The target is a YdhG-like domain-containing protein from an unclassified member of the Microbacteriaceae, and the sequence here may be just one domain of it.

Target sequence: MAAPFLDAEDYLAHQSTDQANALRTLMDAIGESFPELEVTLAWNVPHFRQGKDYVAGLSAAKDWVSFSPWSKKVMGALRDRLAGYSTTENLIRIGLDHSIDTALFIDLVAARLDEIASDSGL

The binder is an antibody Fv, starting from: VH: EVQLEESGPELVKPGASVKISCKASGYDSTIKAMNWLRQKPGQGLEWIGWVNKYRTKYNEKFKDKATLTADTSSSIVYMHLSSLTSDDNAVYFCTRYKFLLYTRYWGEGTLLTVSS VL: DILMTQTPLSLPVSLGDQASISCRSSQSLVRSNGNTLLEWYLQKPGQSPTLLIYKVSNRASGVPDRFSGSGSGTDFTLKISRVEAEDLGVYYCFQSREYPLTFGAGTKLEVK

This is the structural model for those sequences.
Amino acid sequence: MAAPFLDAEDYLAHQSTDQANALRTLMDAIGESFPELEVTLAWNVPHFRQGKDYVAGLSAAKDWVSFSPWSKKVMGALRDRLAGYSTTENLIRIGLDHSIDTALFIDLVAARLDEIASDSGL
Amino acid sequence: EVQLEESGPELVKPGASVKISCKASGYDSTIKAMNWLRQKPGQGLEWIGWVNKYRTKYNEKFKDKATLTADTSSSIVYMHLSSLTSDDNAVYFCTRYKFLLYTRYWGEGTLLTVSS
Amino acid sequence: DILMTQTPLSLPVSLGDQASISCRSSQSLVRSNGNTLLEWYLQKPGQSPTLLIYKVSNRASGVPDRFSGSGSGTDFTLKISRVEAEDLGVYYCFQSREYPLTFGAGTKLEVK
């Protein structure tokens, strides 16, 4: 596995131009829509957190970037809008050479935040 | 580059209400957080809150004075100020934060004058 | 609420002088990820504020290197090594560590 990165900016600096641009586009959209979220590295890749709760995880692969809303329920709830993407139960793969529908990913984060709020007694 | 268009100056009577608008250039005016600030004449800046179509966050000081809304059909963000007095005389700015560039884009400000 | 205290409130200078502005927060501005969420803004007369420094010491894009920020925890300083006419205006420190977001009262940099 790659050596530990210092922070999210260090992680981005070690990606290809296309990978970094895609990740920056997503991270800007999320951070600008939910300014209270904190960015850190977890498992050596960027994550958005609310307190101790993981809200979104992002990483680069050779031919795509990956996004996770950290919830199978959220993935299921927005399944119809994900039909055009390659997905797992909890990951969305985003091609590097197309414009990114940032509204979709912001909606995924909003749904994850709603889920956390519903579970907050926990 | 983001350009923020605020509604023009307002002159209102005490006790009235006013609704100030802010529109960002581009496609997602109501998705990203739009902050509102106040600057009274000759004074510093106060954060009022922020709004998008998902969330609203208020400075407790302003929760009984200001109501922030986002109209997704028009892509306009509004701040409604109620029960106006001369204490509300100020310029009101909308601002947007560019997350990874650590840059804020500011509207030109909306001057509110509450006539006595 | 985090109180941001700036000193001085008025700073008269001759052009070419060094200027130094202090900001103290009532609580630490360090987040759990190690970032210190302290910014400096300049508001020129009749204009909206513009960002100079973020995360204590990082210059925003296009900001001249005569501006430098330093500090830690609760005590912060903005320095201008050689004041130019375009630097005149009111300087604000700002914290985004926690809500409500708060500004210092401002420091007016003016020609004596």

The site runs along the target helix carrying R24, D28, E32 and S33, through the F34–E36 loop and into the strand at E38–T40. F48 and a helix bearing I106, D107, A110 and D114 adjoin it, so the surface mixes acidic side chains with hydrophobic patches.

Binder residues are labelled HC (heavy chain) or LC (light chain), and unlabelled residues belong to the target. Numbering is sequential along each chain. All structures and binding changes here come from computer modelling, not measurement.

## HC K53H

The first mutant puts histidine in place of HC K53, a CDR-H2 residue that makes no consistent contact with the target. Its predicted affinity is lower than that of the starting design, which remains the current lead.

The histidine finds no partner either, so direct contacts don't explain the drop. Histidine is mostly neutral at physiological pH, and one possibility is that the lysine's charge helps at a distance, with D107 nearby.

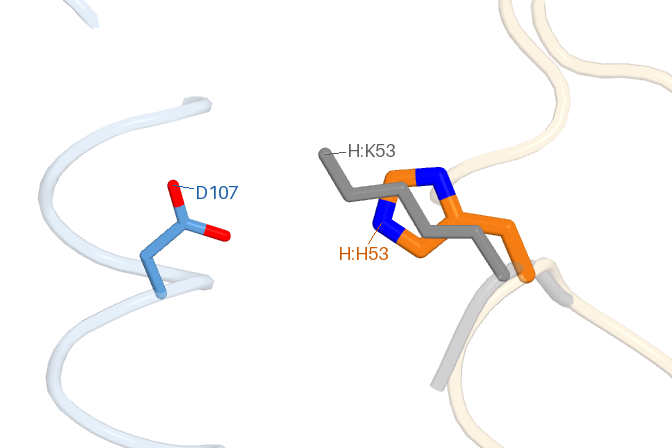
HC K53H near target D107, with the old side chain in gray, the new one in orange and the target residue in blue. Dashes in these pictures mark polar contacts in a single prediction; the discussion ignores those that don't recur across predictions.

## HC Y54E

HC Y54, also in CDR-H2, lies against F34, I106, D107 and A110 and hydrogen bonds to D107. With glutamate here, the mutant likely ranks far below the current lead as a binder.

The model cannot place this mutant on the target with any confidence, so there are no new contacts to read. Presumably the replacement costs twice, removing a ring from a largely hydrophobic patch and bringing a negative charge up to D107.

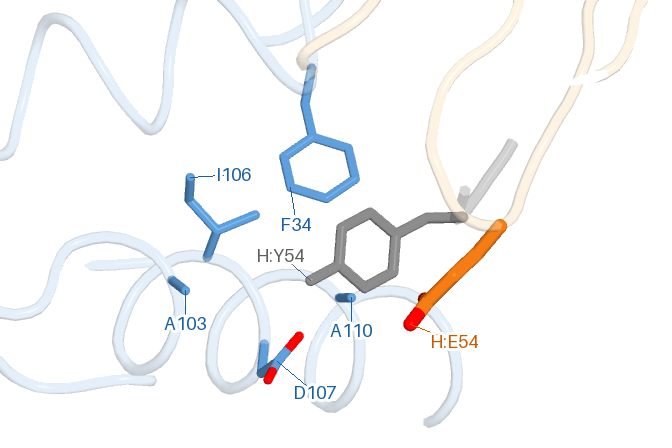
HC Y54E laid onto the current lead's pose, with target F34, I106, D107 and A110.

## HC K53L

Here the non-contacting HC K53 becomes leucine. This mutant is predicted to be a weaker binder than the current lead.

The leucine stays out of contact, but the interface shifts around it. HC K32 picks up A29 and HC W50 picks up E36, while the backbone hydrogen bonds from HC I31 to S33 and from HC L100 to D28 disappear. Both replacements of this lysine remove a positive charge, which suggests an electrostatic role, though an effect on loop shape would also fit.

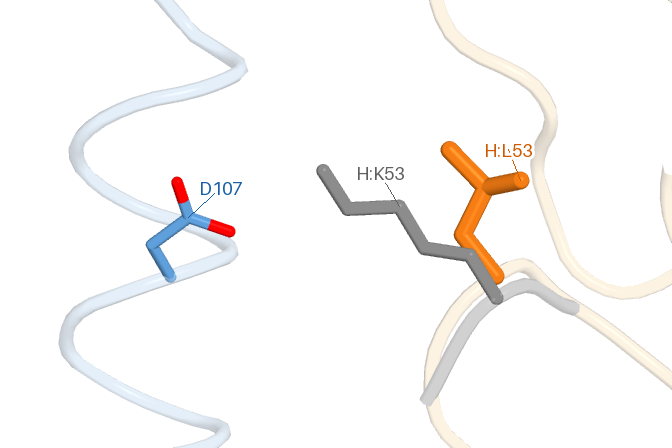
HC K53L shown with target D107.

## LC N33F

LC N33 in CDR-L1 touches E38, makes a backbone hydrogen bond with it, and also hydrogen bonds to the backbone of V39. With phenylalanine in its place, the modelled association is weaker than in the current lead.

The ring rests against T40, and the contacts with E38 and V39 are gone. An exposed stretch of strand offers backbone groups that a small amide can pair with. Phenylalanine has no polar side-chain atoms, and its new contact apparently doesn't cover the loss.

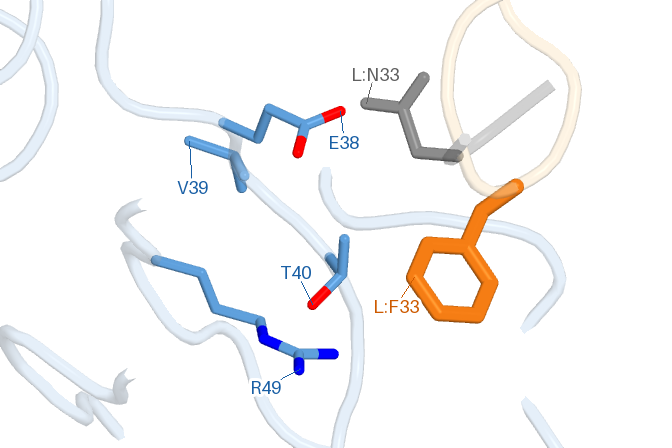
LC N33F alongside target E38, V39, T40 and R49.

## HC N52S

HC N52 in CDR-H2 hydrogen bonds to the backbone of S33. After replacement with serine, the binder is predicted to bind far more loosely than the current lead.

No reliable bound arrangement emerges for this mutant. Serine can form hydrogen bonds, but it is shorter than asparagine and may simply not reach. The asparagine may also help hold CDR-H2 in shape, which would explain so much damage from a modest chemical change.

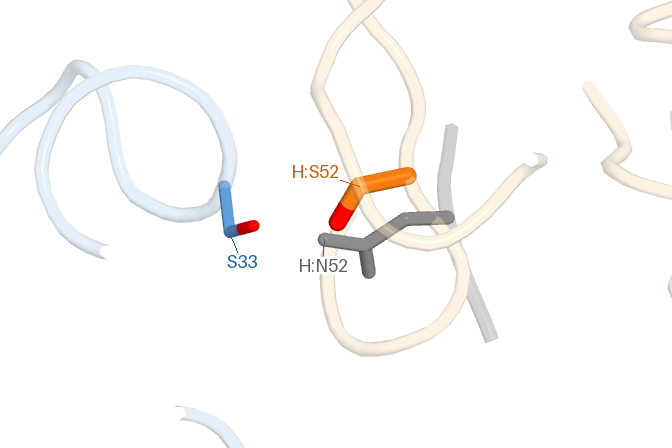
HC N52S next to target S33.

## HC Y54D

This mutant puts aspartate at HC Y54, the tyrosine that covers F34, I106 and A110 and hydrogen bonds to D107. The replacement is predicted to disfavor complex formation strongly relative to the current lead.

As with glutamate, the model settles on no trustworthy complex. Changing the acid's length rescues nothing, which points to what the two share: no aromatic surface, and a charge that D107 should repel.

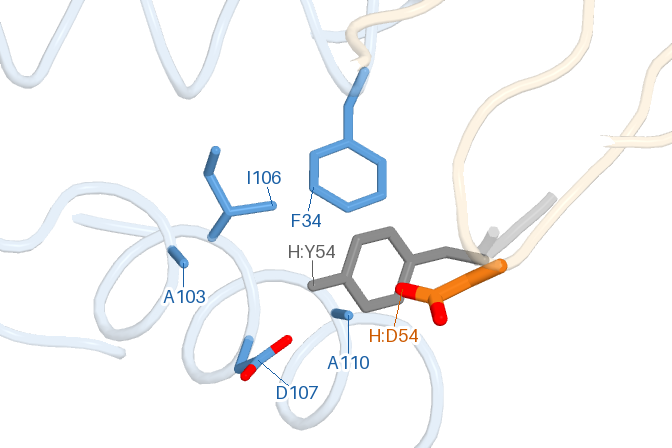
HC Y54D superimposed on the current lead's pose, with target F34, I106, D107 and A110.

## HC K32Y

HC K32 in CDR-H1 sits against E32 and forms a salt bridge with it. The tyrosine mutant's predicted affinity is higher than the current lead's, so it becomes the lead and the replacement is carried forward.

The tyrosine keeps contact with E32 and extends to A29, while HC Y102 in CDR-H3 gains a hydrogen bond to E9. A broad ring probably covers this helix face better than a flexible lysine. The lost salt bridge may be affordable because HC K98 already pairs with E32.

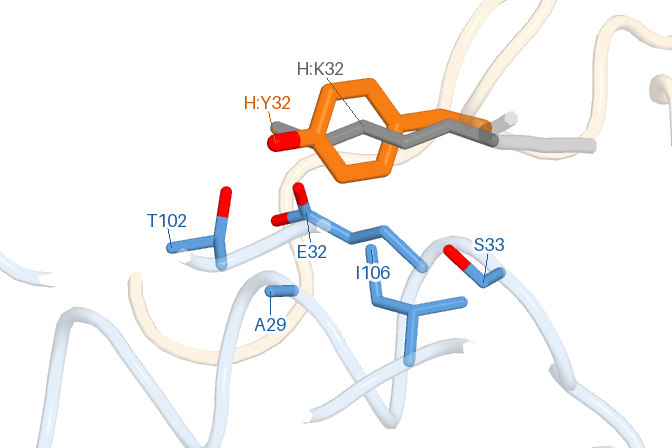
HC K32Y with target A29, E32, S33, T102 and I106.

## LC Y99P

LC Y99 in CDR-L3 leans on E36 in the target's loop. With proline here, the mutant likely ranks above the current lead as a binder, and it takes over, carrying both HC K32Y and LC Y99P.

The proline has no persistent target contact in this model, so the contacts offer no explanation. Proline restricts the backbone and might steady CDR-L3, or losing the bulky ring might let neighbouring loops settle. Both ideas are guesses.

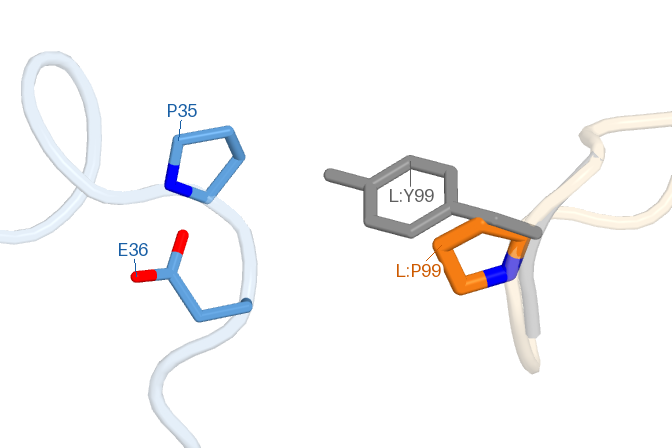
LC Y99P beside target P35 and E36.

## HC Y102G

In the current lead, HC Y102 touches E9 and hydrogen bonds to it. The glycine mutant is predicted to be about equally effective as a binder, and the lead keeps its tyrosine.

Glycine makes no lasting target contact. HC K98 also loses its packing with E32, and HC L100 loses both its contact with R24 and its backbone hydrogen bond to D28. That these losses hardly register suggests that the E9 contact is peripheral, and that the new hydrogen bond is probably not the main benefit of HC K32Y.

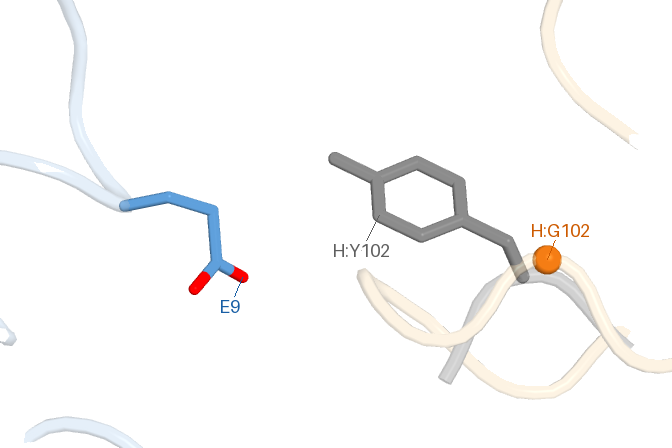
HC Y102G shown with target E9.

## HC I31L

HC I31 in CDR-H1 makes a backbone hydrogen bond to S33. In the leucine mutant, the computed association is stronger than in the current lead, so HC I31L joins the two earlier replacements in a new lead.

Leucine makes the same hydrogen bond and adds no consistent contact, leaving the cause unclear. Moving the side-chain branch one carbon away from the backbone may let the loop sit more comfortably near the target's helices.

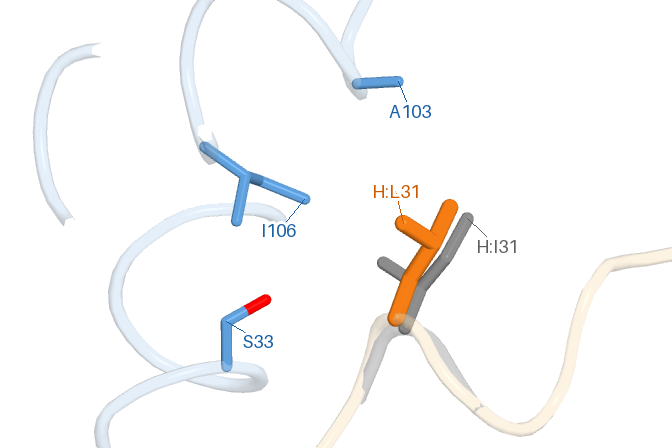
HC I31L with target S33, A103 and I106.

## HC Y54W

Tryptophan now replaces HC Y54, whose ring meets F34, I106 and A110 and whose hydroxyl can pair with D107. The mutant likely binds more loosely than the current lead, so tyrosine stays.

Tryptophan touches the same residues and still hydrogen bonds to D107. The predicted penalty is smaller than with either acid, consistent with a preference for an aromatic ring. The contacts don't show why tyrosine wins, but the larger indole may fit or align less well.

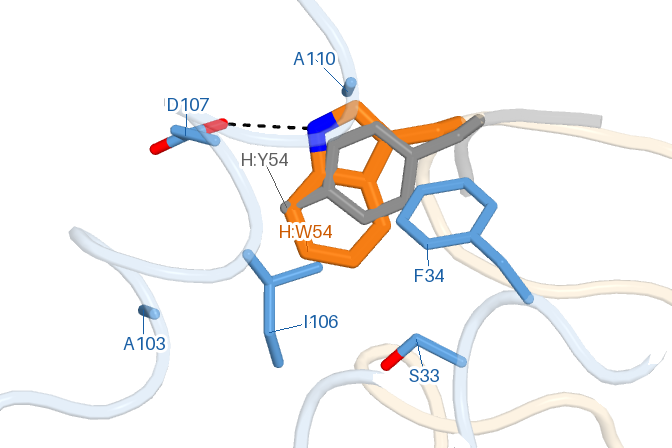
HC Y54W among target S33, F34, A103, I106, D107 and A110.

## HC F99L

HC F99 in CDR-H3 nestles among M27, D28, G31, E32, V39 and F48, and makes a backbone hydrogen bond to E32. Replacing it with leucine likely disfavors complex formation compared with the current lead.

Leucine keeps the hydrogen bond and still touches D28 and E32, but no longer reaches M27, G31, V39 or F48. Packing of HC K98 with E32 and of HC Y102 with E9 goes too. Hydrophobicity alone seems insufficient, as this pocket between helix and strands probably needs the ring's length and flat shape.

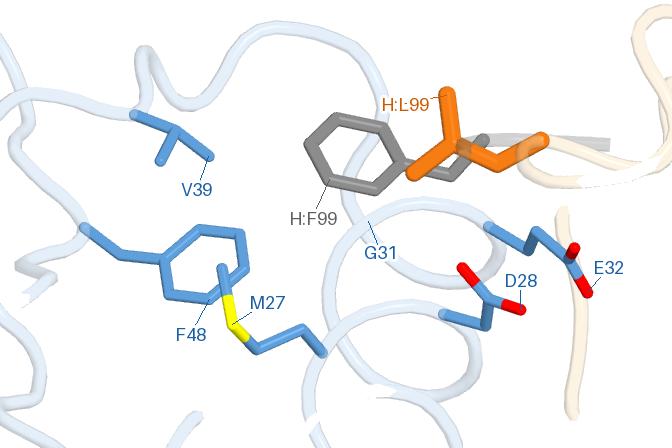
HC F99L with target M27, D28, G31, E32, V39 and F48.

## LC R31Y

LC R31 in CDR-L1 lies along E38, forms a salt bridge with it and hydrogen bonds to the backbone of E36. The tyrosine mutant's predicted affinity falls below the current lead's, and it is not kept.

Tyrosine still touches E38 and hydrogen bonds to the backbone of L37 instead, but the salt bridge is gone. LC S32 and LC N33 lose their backbone hydrogen bonds to E38, and HC F99 loses M27. Arginine probably both matches the charge and positions the loop along the strand. Unlike E32, E38 has no other salt-bridge partner to fall back on.

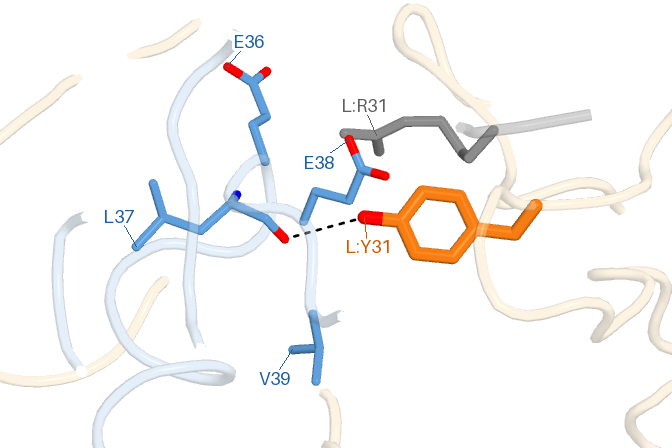
LC R31Y alongside target E36, L37, E38 and V39.

## LC L29I

LC L29 is a CDR-L1 residue with no regular target contact. With isoleucine here, the mutant likely ranks about level with the current lead as a binder, and the lead is unchanged.

Isoleucine doesn't engage the target either. LC R31 loses its hydrogen bond to the E36 backbone, and LC N33 loses its packing and backbone hydrogen bond with E38. The loop apparently tolerates this adjustment, so those particular contacts may matter less than the salt bridge to E38 and the hydrogen bond to V39, both of which survive.

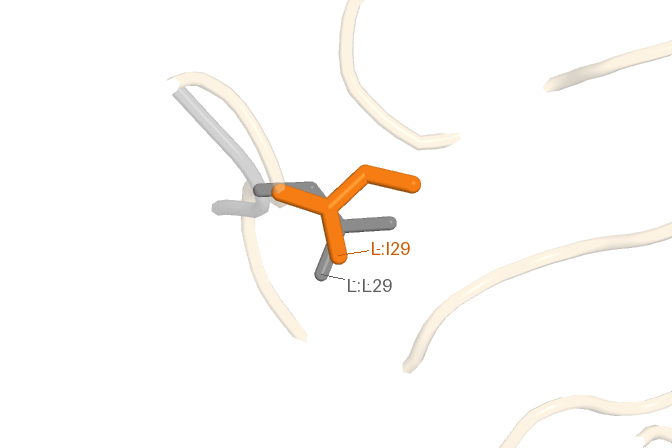
LC L29I, with no target residue near enough to be drawn.

## HC F99R

Arginine replaces HC F99, the ring that reaches past D28, G31 and E32 to M27, V39 and F48. This mutant is expected to be a weaker binder than the current lead and is not adopted.

Arginine touches D28, G31 and E32 and keeps the backbone hydrogen bond, but forms no salt bridge. HC L31 gains contact with I106, while HC K98 loses its packing and salt bridge with E32, and HC Y102 loses its hydrogen bond to E9. Like leucine, arginine misses M27, V39 and F48, suggesting that filling the hydrophobic pocket counts for more than matching the acids on its rim.

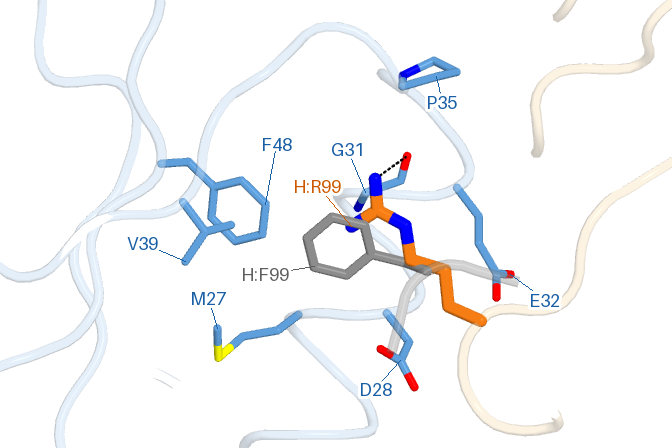
HC F99R with target M27, D28, G31, E32, P35, V39 and F48.

## What the target wants from a binder

The best design overall carries HC I31L, HC K32Y and LC Y99P, and is predicted to bind far better than the starting Fv.

Its sequence is: VH: EVQLEESGPELVKPGASVKISCKASGYDSTLYAMNWLRQKPGQGLEWIGWVNKYRTKYNEKFKDKATLTADTSSSIVYMHLSSLTSDDNAVYFCTRYKFLLYTRYWGEGTLLTVSS VL: DILMTQTPLSLPVSLGDQASISCRSSQSLVRSNGNTLLEWYLQKPGQSPTLLIYKVSNRASGVPDRFSGSGSGTDFTLKISRVEAEDLGVYYCFQSREPPLTFGAGTKLEVK

Its complex is modelled with confidence. Here HC Y32 also reaches I106, and LC P99 does touch E36. Salt bridges link HC R96 and HC K98 to E32, HC R55 to D114, HC K57 to E36, LC R31 to E38 and LC K55 to E9.

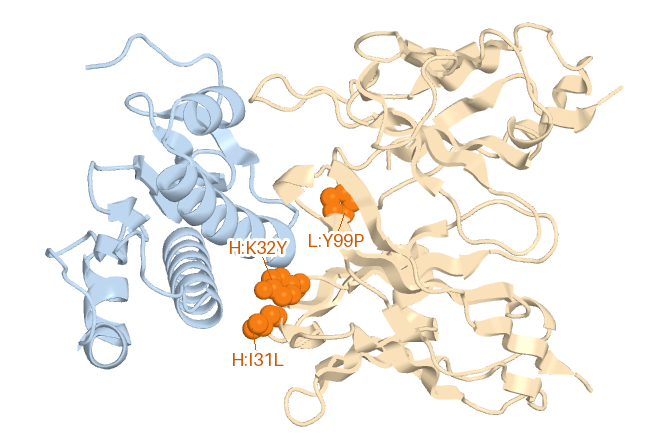
The whole final complex, with the target in pale blue, the binder in pale orange and the side chains that differ from the start as orange spheres.

The predictions favor aromatic anchors: HC F99 in the pocket lined by M27, V39 and F48, and HC Y54 on the F34, I106 and A110 patch, hydrogen bonded to D107. They favor asparagine at HC 52 and LC 33 to pair with the target backbone at S33 and V39. Positive charge is preferred at LC 31, facing E38, and apparently at HC 53, whereas tyrosine beats lysine at HC 32. Leucine at HC 31 and proline at LC 99 help for less obvious reasons, and HC 102 and LC 29 tolerate the replacements tried.

Above all, the predictions argue against acids at HC 54 and against shortening HC N52 to serine. They also discourage enlarging HC Y54 to tryptophan, giving up the ring of HC F99, and putting aromatics in place of LC R31 or LC N33.